# A nanobody against a NifB/NifX protein, side chain by side chain

The target was a NifB/NifX family molybdenum-iron cluster-binding protein from Hydrogenimonas, or possibly one domain of it: YRLRLSQVGYRTEKIEKVRRNNMLTAMPVKMNKENPPLTTVFGKAKWFAFVDDGGSVEIRENPYAGAGPKTVAWLIGLGVDTIVTQHIGGNPFMVMKEAGVRLFYPGEGRILVGQVLEKLKHGSMEEITVDNIMRFAHH

The starting binder was a nanobody (VHH): QVQLVESGGGLVQVGGSLRLSCVVSGSTSILLLIGWYRQAPGKRREMVADIVSTGYTDYAGSVKGRFTISRDNAKKTSYLQMNNVKPEDTGVYYCRLFYGRDYWGQGTQVTVSS

Modelled complex:
């Protein structure tokens, strides 16, 4: 179960997600409005949209917008299974992967939550992996 | 059932030191995000320090350089080392764990006397 996290210079202990009965997808968004666009700021994003298996969307204020490592712990602690984001740093990526969270790239440009919902239905997003993470690590 | 028990509070003179402990019991396997908050009479509860399971720490500006948060995951314990204490550090110190929801201890009193 242990990942090779020493290769990214990250000191970690085994991280366990909060157990849930259904999947939870999170994505960073620019504002708390209906169908907002995603933001390119992940750990410092002020808002996150959460989507359950039924397609219900809830937007929550990130209580740790000034502290990326706490944002990551917050999302893991909520039991997030899937992240959709246009950008993510290498360290947050590796922490999420260690926790069993899958990450997906929704495409370039301005992308609305509603567009991500359609992509989730069709499984049409590129997964972010150790092999391609460098394409998404720049702000 | 997750439970948090603080200890180590008491009377301390200005400029002195105290070490607070928070023992976590229950079903959590590691301390994902654990920290210390404090409340003086008539004031709001405020964050003092947080530590995440990866080792990242965060401090309130008023305690930075004087207080150090740490944890021992094998013992399920968080520590707050309080050095060079000031009268404004007086209050009830609460341990907080975030794991699915917030869990709080009952608090331990710290009183700084001159």
């Amino acid at each position: 179960y242990r990942l090779r996290l020493s290769q990214v210079g990250y000191r970690t202990e085994k991280i366990e997600k909060v157990r849930r009965n259904n999947m939870l997808t999170a994505m960073p968004v620019k504002m708390n409005k209906e169908n907002p666009p995603l933001t390119t700021v992940f750990g410092k994003a002020k808002w996150f949209a959460f989507v359950d298996d039924g397609g219900s969307v809830e937007i929550r204020e990130n209580p740790y917008a000034g502290a990326g490592p706490k944002t990551v712990a917050w999302l893991i602690g909520l039991g997030v299974d899937t992240i959709v984001t246009q950008h993510i740093g290498g360290n947050p990526f590796m922490v999420m992967k260690e926790a069993g969270v899958r990450l997906f790239y929704p495409g370039e440009g301005r992308i609305l939550v509603g567009q991500v919902l359609e992509k989730l239905k069709h499984g049409s997003m590129e997964e972010i992996t150790v092999d391609n993470i460098m394409r998404f690590a720049h702000h | 059932q997750v439970q948090l028990v603080e200890s180590g509070g008491g009377l301390v003179q200005v400029g002195g030191s105290l070490r607070l402990s928070c023992v976590v019991s229950g079903s959590t396997s590691i301390l994902l995000l654990i920290g210390w908050y404090r409340q003086a009479p008539g004031k709001r509860r405020e964050m003092v320090a947080d530590i995440v399971s990866t080792g990242y720490t965060d401090y309130a500006g008023s305690v930075k350089g004087r207080f150090t948060i740490s944890r021992d995951n094998a013992k399920k314990t968080s520590y707050l080392q309080m050095n060079n204490v000031k009268p404004e550090d007086t209050g009830v110190y609460y341990c907080r764990l975030f794991y699915g929801r917030d869990y709080w201890g009952q608090g331990t009193q710290v009183t700084v006397s001159s």

Residues are numbered sequentially along each chain, not by an antibody scheme. Every structure and outcome here came from a predictive model, and none was measured.

The nanobody began astride a target helix running from P69 to L78. From its CDR2 loop, D50 and D58 formed salt bridges with target K70, while V52 and Y56 lay against the same lysine. CDR1 placed L32 on target A73 and I76, and CDR3 placed F98 on target W74, G77 and L78. Other contacts reached target Y64, V95 and the stretch from E13 to V18.

Each variant was made from the working design, meaning the best one so far.

## The contacts around target Y64

The first variant combined R96P and Y99W in CDR3, and it underperformed the start in silico by a wide margin. Binder R96 had hydrogen-bonded to target Y64, and Y99 had rested on target V18. Proline cannot supply that bond and tryptophan needs more room, but the model could not place this variant reliably, so either may have been responsible.

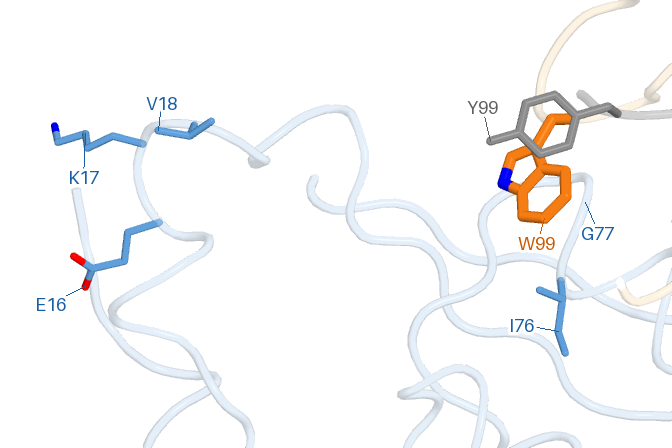
Y99W near target E16, K17, V18, I76 and G77, with the old side chain in gray, the new one in orange and target residues in blue. Throughout, dashed lines are the polar contacts of just the one model drawn; the discussion ignores those that don't recur across predictions.

In CDR1, S29G with L33R was computed to be strongly unfavorable. S29 had hydrogen-bonded to target E16, and L33 had leaned on target Y64. No dependable binding geometry emerged. Glycine removes a hydroxyl, and arginine would bring positive charge near target K70, so both were plausible liabilities.

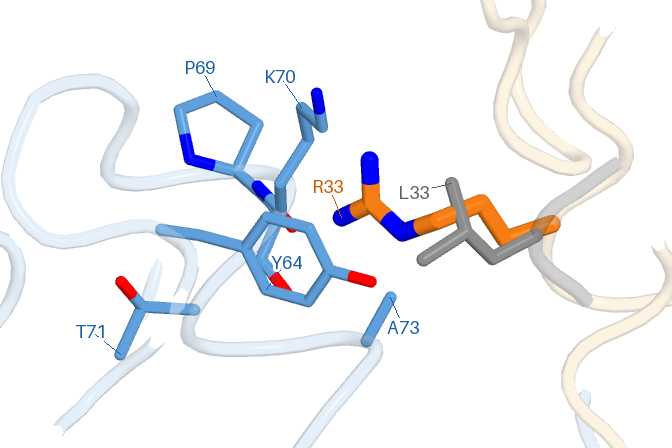
L33R, overlaid on the earlier design's pose, with target Y64, P69, K70, T71 and A73.

R96S alone underperformed the working design in silico. The hydrogen bond to target Y64 disappeared, and serine found no lasting contact of its own. The long reach of arginine probably mattered in this pose.

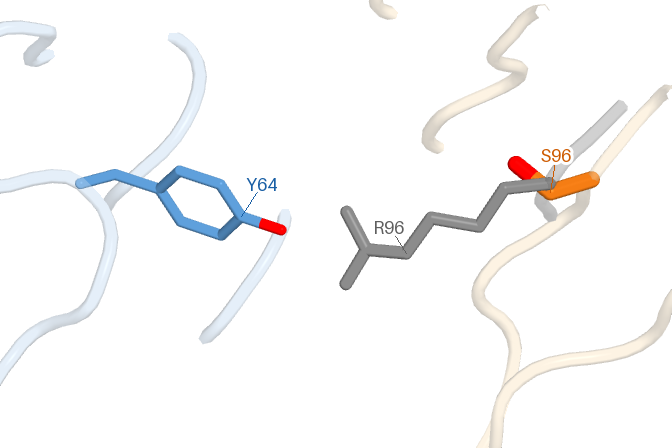
R96S beside target Y64.

## CDR2 over target K70, and the tip of CDR3

I30Y, Y56R and Y99V together were computed to be highly unfavorable. I30 had touched target I15, Y56 had covered target P69 and K70, and Y99 had met target V18. The new complex was too uncertain to interpret. An arginine beside the target lysine could be repelled, though it was not tested alone.

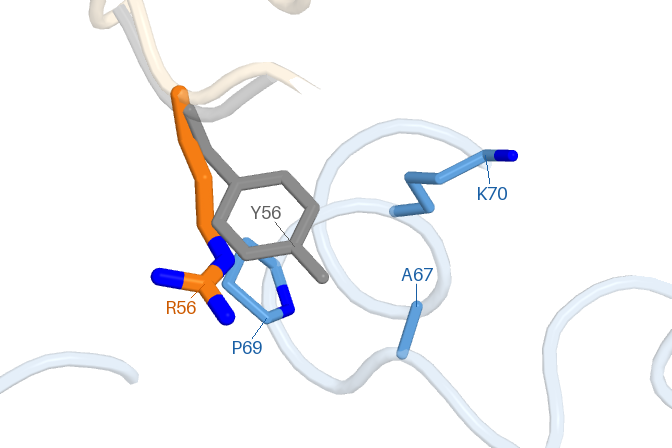
Y56R, superimposed on the earlier design's pose, with target A67, P69 and K70.

The next variant carried S53K, Y56N and Y99F, and it fell far short of the working design in silico. S53 had only grazed target I15, and phenylalanine preserved the ring that had met target V18. That made the loss of the Y56 ring over target P69 and K70 a reasonable suspect, although there was no trustworthy structure to check.

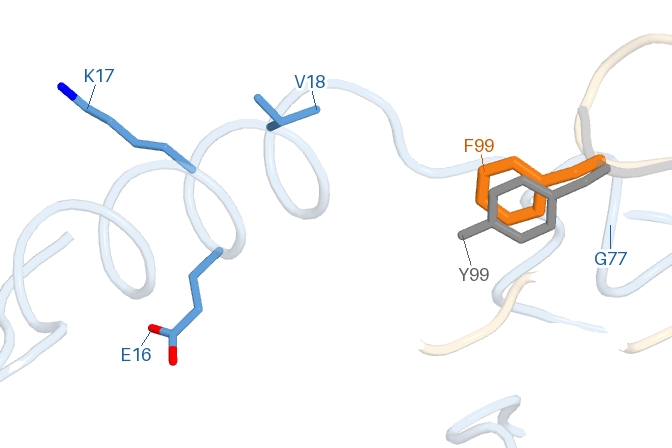
Y99F with target E16, K17, V18 and G77.

Combining Y56L, R96M and Y99M also gave a very unfavorable computed result, with no settled placement on the target. The new side chains were all hydrophobic. None, however, offered the flat rings that had met target P69, K70 and V18, or the polar group that had bonded to target Y64.

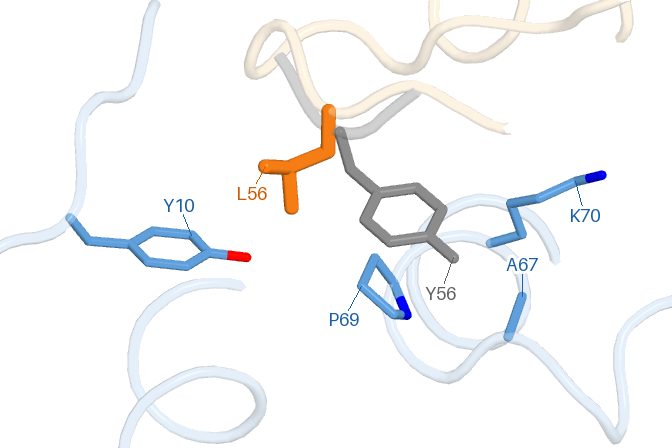
Y56L, laid over the earlier design's pose, with target Y10, A67, P69 and K70.

With D50Q, Y56M and R96E, the nanobody underperformed badly in silico. Glutamine removed the charge that D50 had paired with target K70, methionine replaced the ring over target P69, and glutamate reversed the charge facing target Y64. Any of these could explain why the model found no convincing complex.

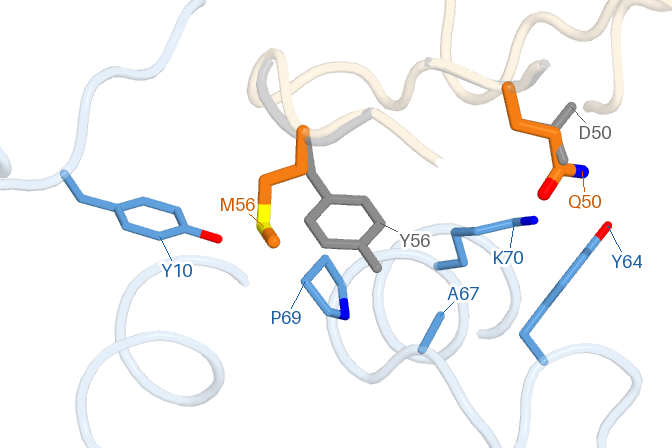
Y56M and D50Q, placed on the earlier design's pose, with target Y10, Y64, A67, P69 and K70.

D50G, S53E and G100A were computed to be sharply unfavorable as a set, and the binding mode was left unresolved. The D50 carboxylate that paired with target K70 was again missing, a possible cause. S53 had made little contact, and G100 had bonded to target G77 through backbone atoms that alanine also has. The starting sequence remained the working design.

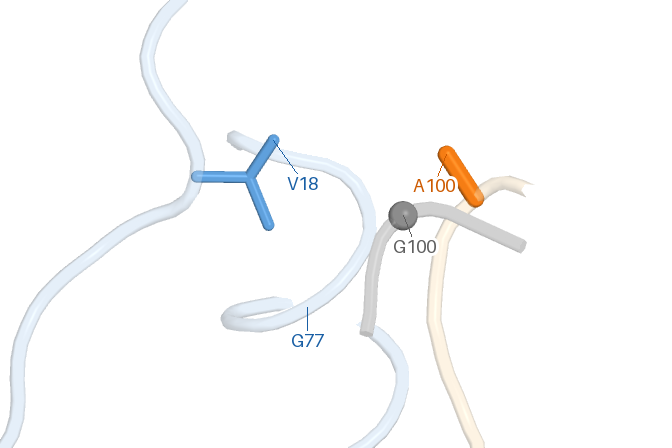
G100A, overlaid on the earlier design's pose, with target V18 and G77.

## The helix surface from target A73 to L78

A variant with L32P, T54S and G100R outperformed the start in silico and became the working design. P32 kept leucine's contacts with target A73 and I76 and added G77, while S54 only brushed target V95, where threonine had packed. R100 retained the backbone hydrogen bond to target G77, so that bond did not require glycine on the binder.

The nanobody also shifted, separating S29 from target E16 and Y99 from target V18. A compact proline may suit a helix face lined with alanine and glycine, but the gain belonged to the three mutations together.

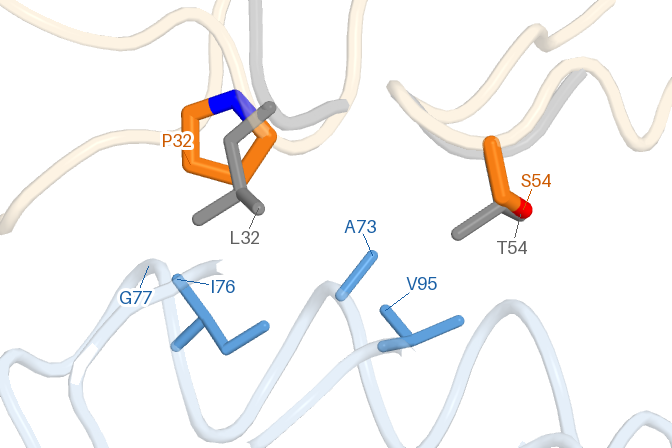
L32P and T54S, with the old binder laid onto the new pose, beside target A73, I76, G77 and V95.

G26K, P32L and F98I heavily underperformed this new working design in silico, yielding no reliable pose. G26 had lacked a stable contact, P32 had sat on target A73, I76 and G77, and F98 had spanned target W74, G77 and L78. Since the starting design had accommodated L32, losing the broad phenylalanine ring may have mattered more than the reversion.

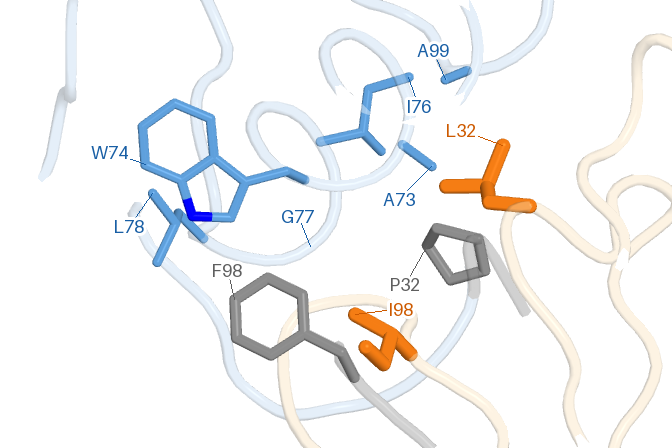
P32L and F98I with target A73, W74, I76, G77, L78 and A99.

## CDR2 between target K70 and E98

The single mutation S53Y was computed to be favorable and was carried forward. Serine had made no consistent contact, whereas tyrosine lay against target V95 and E98 and hydrogen-bonded to E98. It seems to have bridged a gap, offering a ring to the nonpolar surface and a polar partner to the glutamate.

The pose adjusted as well, bringing I30 onto target A99 and Y99 onto target I76. P32 left target G77, L33 left target Y64, and D50 stopped packing against target K70 while keeping its salt bridge.

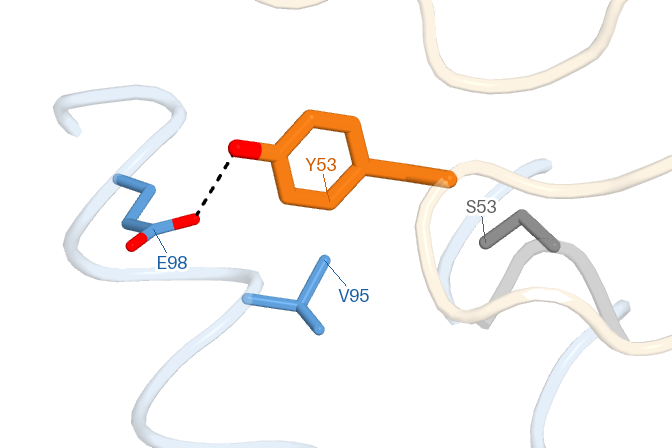
S53Y with target V95 and E98.

Adding V52W, Y56I and R100Y was strongly unfavorable in the calculation, which produced no credible arrangement. V52 had nestled among target P69, K70 and A73, where tryptophan may simply be too large. The variant also gave up the Y56 ring on target A67, P69 and K70, and replaced R100, which had bonded to target G77 and touched G79.

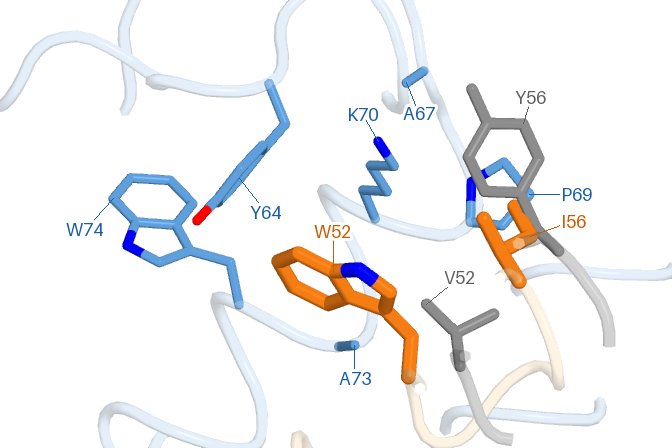
V52W and Y56I with target Y64, A67, P69, K70, A73 and W74.

Y53H, Y56D and D58G together underperformed by a large margin in silico. In the shifted complex, H53 scarcely reached target E98 and no longer met V95. D56 kept only target P69 from the patch that tyrosine had covered, and G58 could form no salt bridge with target K70. The new aspartate at position 56 did not take over that pairing, so contacts thinned at every mutated position.

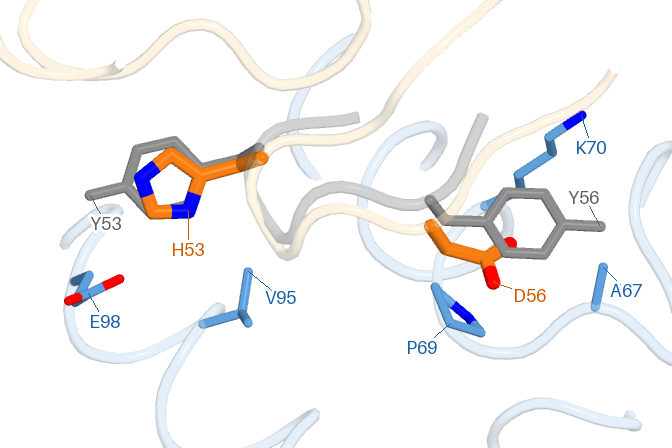
Y56D and Y53H with target A67, P69, K70, V95 and E98.

The pair V52T and Y99L outperformed the working design in silico, and both were kept. Threonine, similar to valine in size, stayed on target P69 and K70 but let go of A73. L99 only skimmed target I76 and G77, where tyrosine had pressed against I76. The nanobody moved, and L33 settled onto target K70. The mutated residues' own contacts did not explain the gain, which may have come from that repositioning.

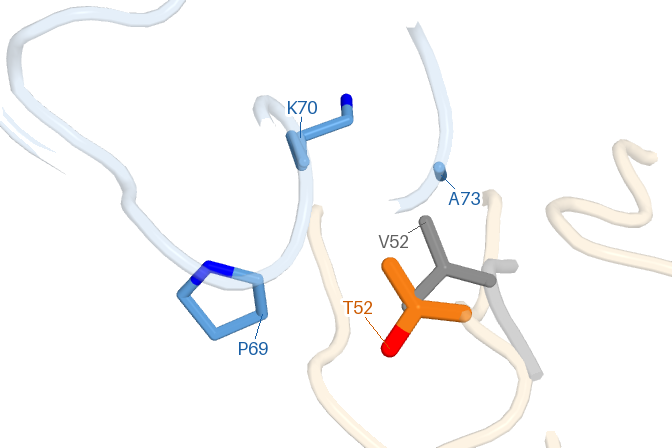
V52T with target P69, K70 and A73.

On its own, D50K was computed to be very unfavorable, and the model could no longer seat the nanobody with confidence. The mutation replaced a salt-bridge partner of target K70 with a like charge. This was the most direct evidence for keeping an acid here, although it could not separate lost attraction from added repulsion.

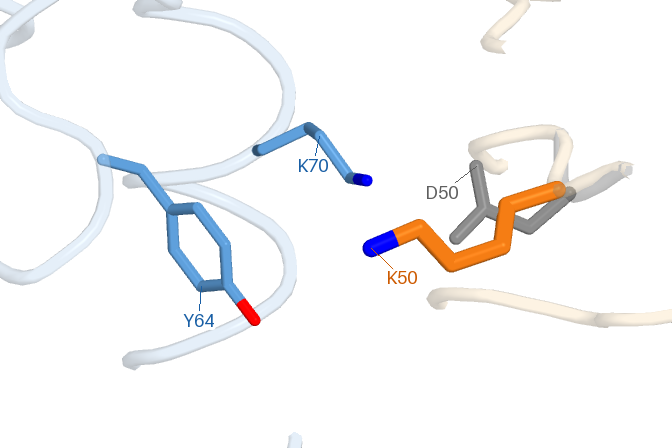
D50K, superimposed on the earlier design's pose, with target Y64 and K70.

## CDR1 beside target E98 and A99

I30R underperformed in silico and was not kept. Isoleucine had rested on target E98 and A99. Arginine stayed against E98 and hydrogen-bonded to its backbone, but formed no salt bridge and lost A99.

As the pose changed, L33 traded target K70 for Y64 and F98 gained target W74, while T52 lost target P69 and Y53 lost target V95. The new contacts apparently did not make up for the disturbed packing.

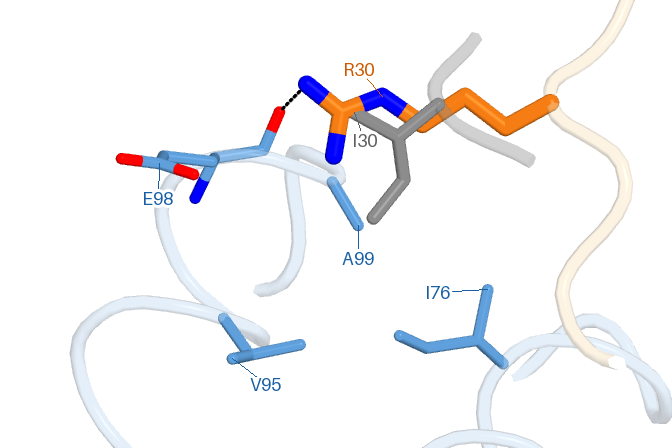
I30R with target I76, V95, E98 and A99.

## The whole interface

The best design carried L32P, V52T, S53Y, T54S, Y99L and G100R. It far outperformed the start in silico, and its interface was predicted with confidence.

Its sequence was: QVQLVESGGGLVQVGGSLRLSCVVSGSTSILPLIGWYRQAPGKRREMVADITYSGYTDYAGSVKGRFTISRDNAKKTSYLQMNNVKPEDTGVYYCRLFLRRDYWGQGTQVTVSS

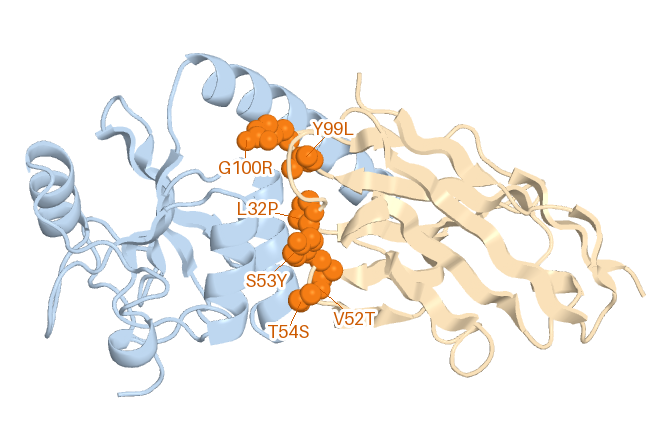
The whole final complex, with the target in pale blue, the binder in pale orange and side chains that differ from the start as orange spheres.

The predictions favored a binder built around target K70. Acids at binder positions 50 and 58 paired with its charge, while L33, a small branched residue at 52 and the ring of Y56 packed around it. Every variant that replaced Y56 fared far worse, though each carried other mutations too.

On the target helix bearing V95, E98 and A99, the model preferred tyrosine to serine at binder position 53 and isoleucine to arginine at 30, both shown by single mutations. Along target A73 to G79, the favored design used a compact P32, an aromatic F98 and a backbone hydrogen bond from R100, none tested in isolation. Binder R96 was preferred to serine in the starting pose, although it was not among the final contacts, and position 99 did not need a ring.

The predictions argued most clearly against positive charge at binder position 50, facing target K70. More tentatively, they discouraged bulk at 52, removing the acid at 58, and giving up the aromatic rings at 56 and 98.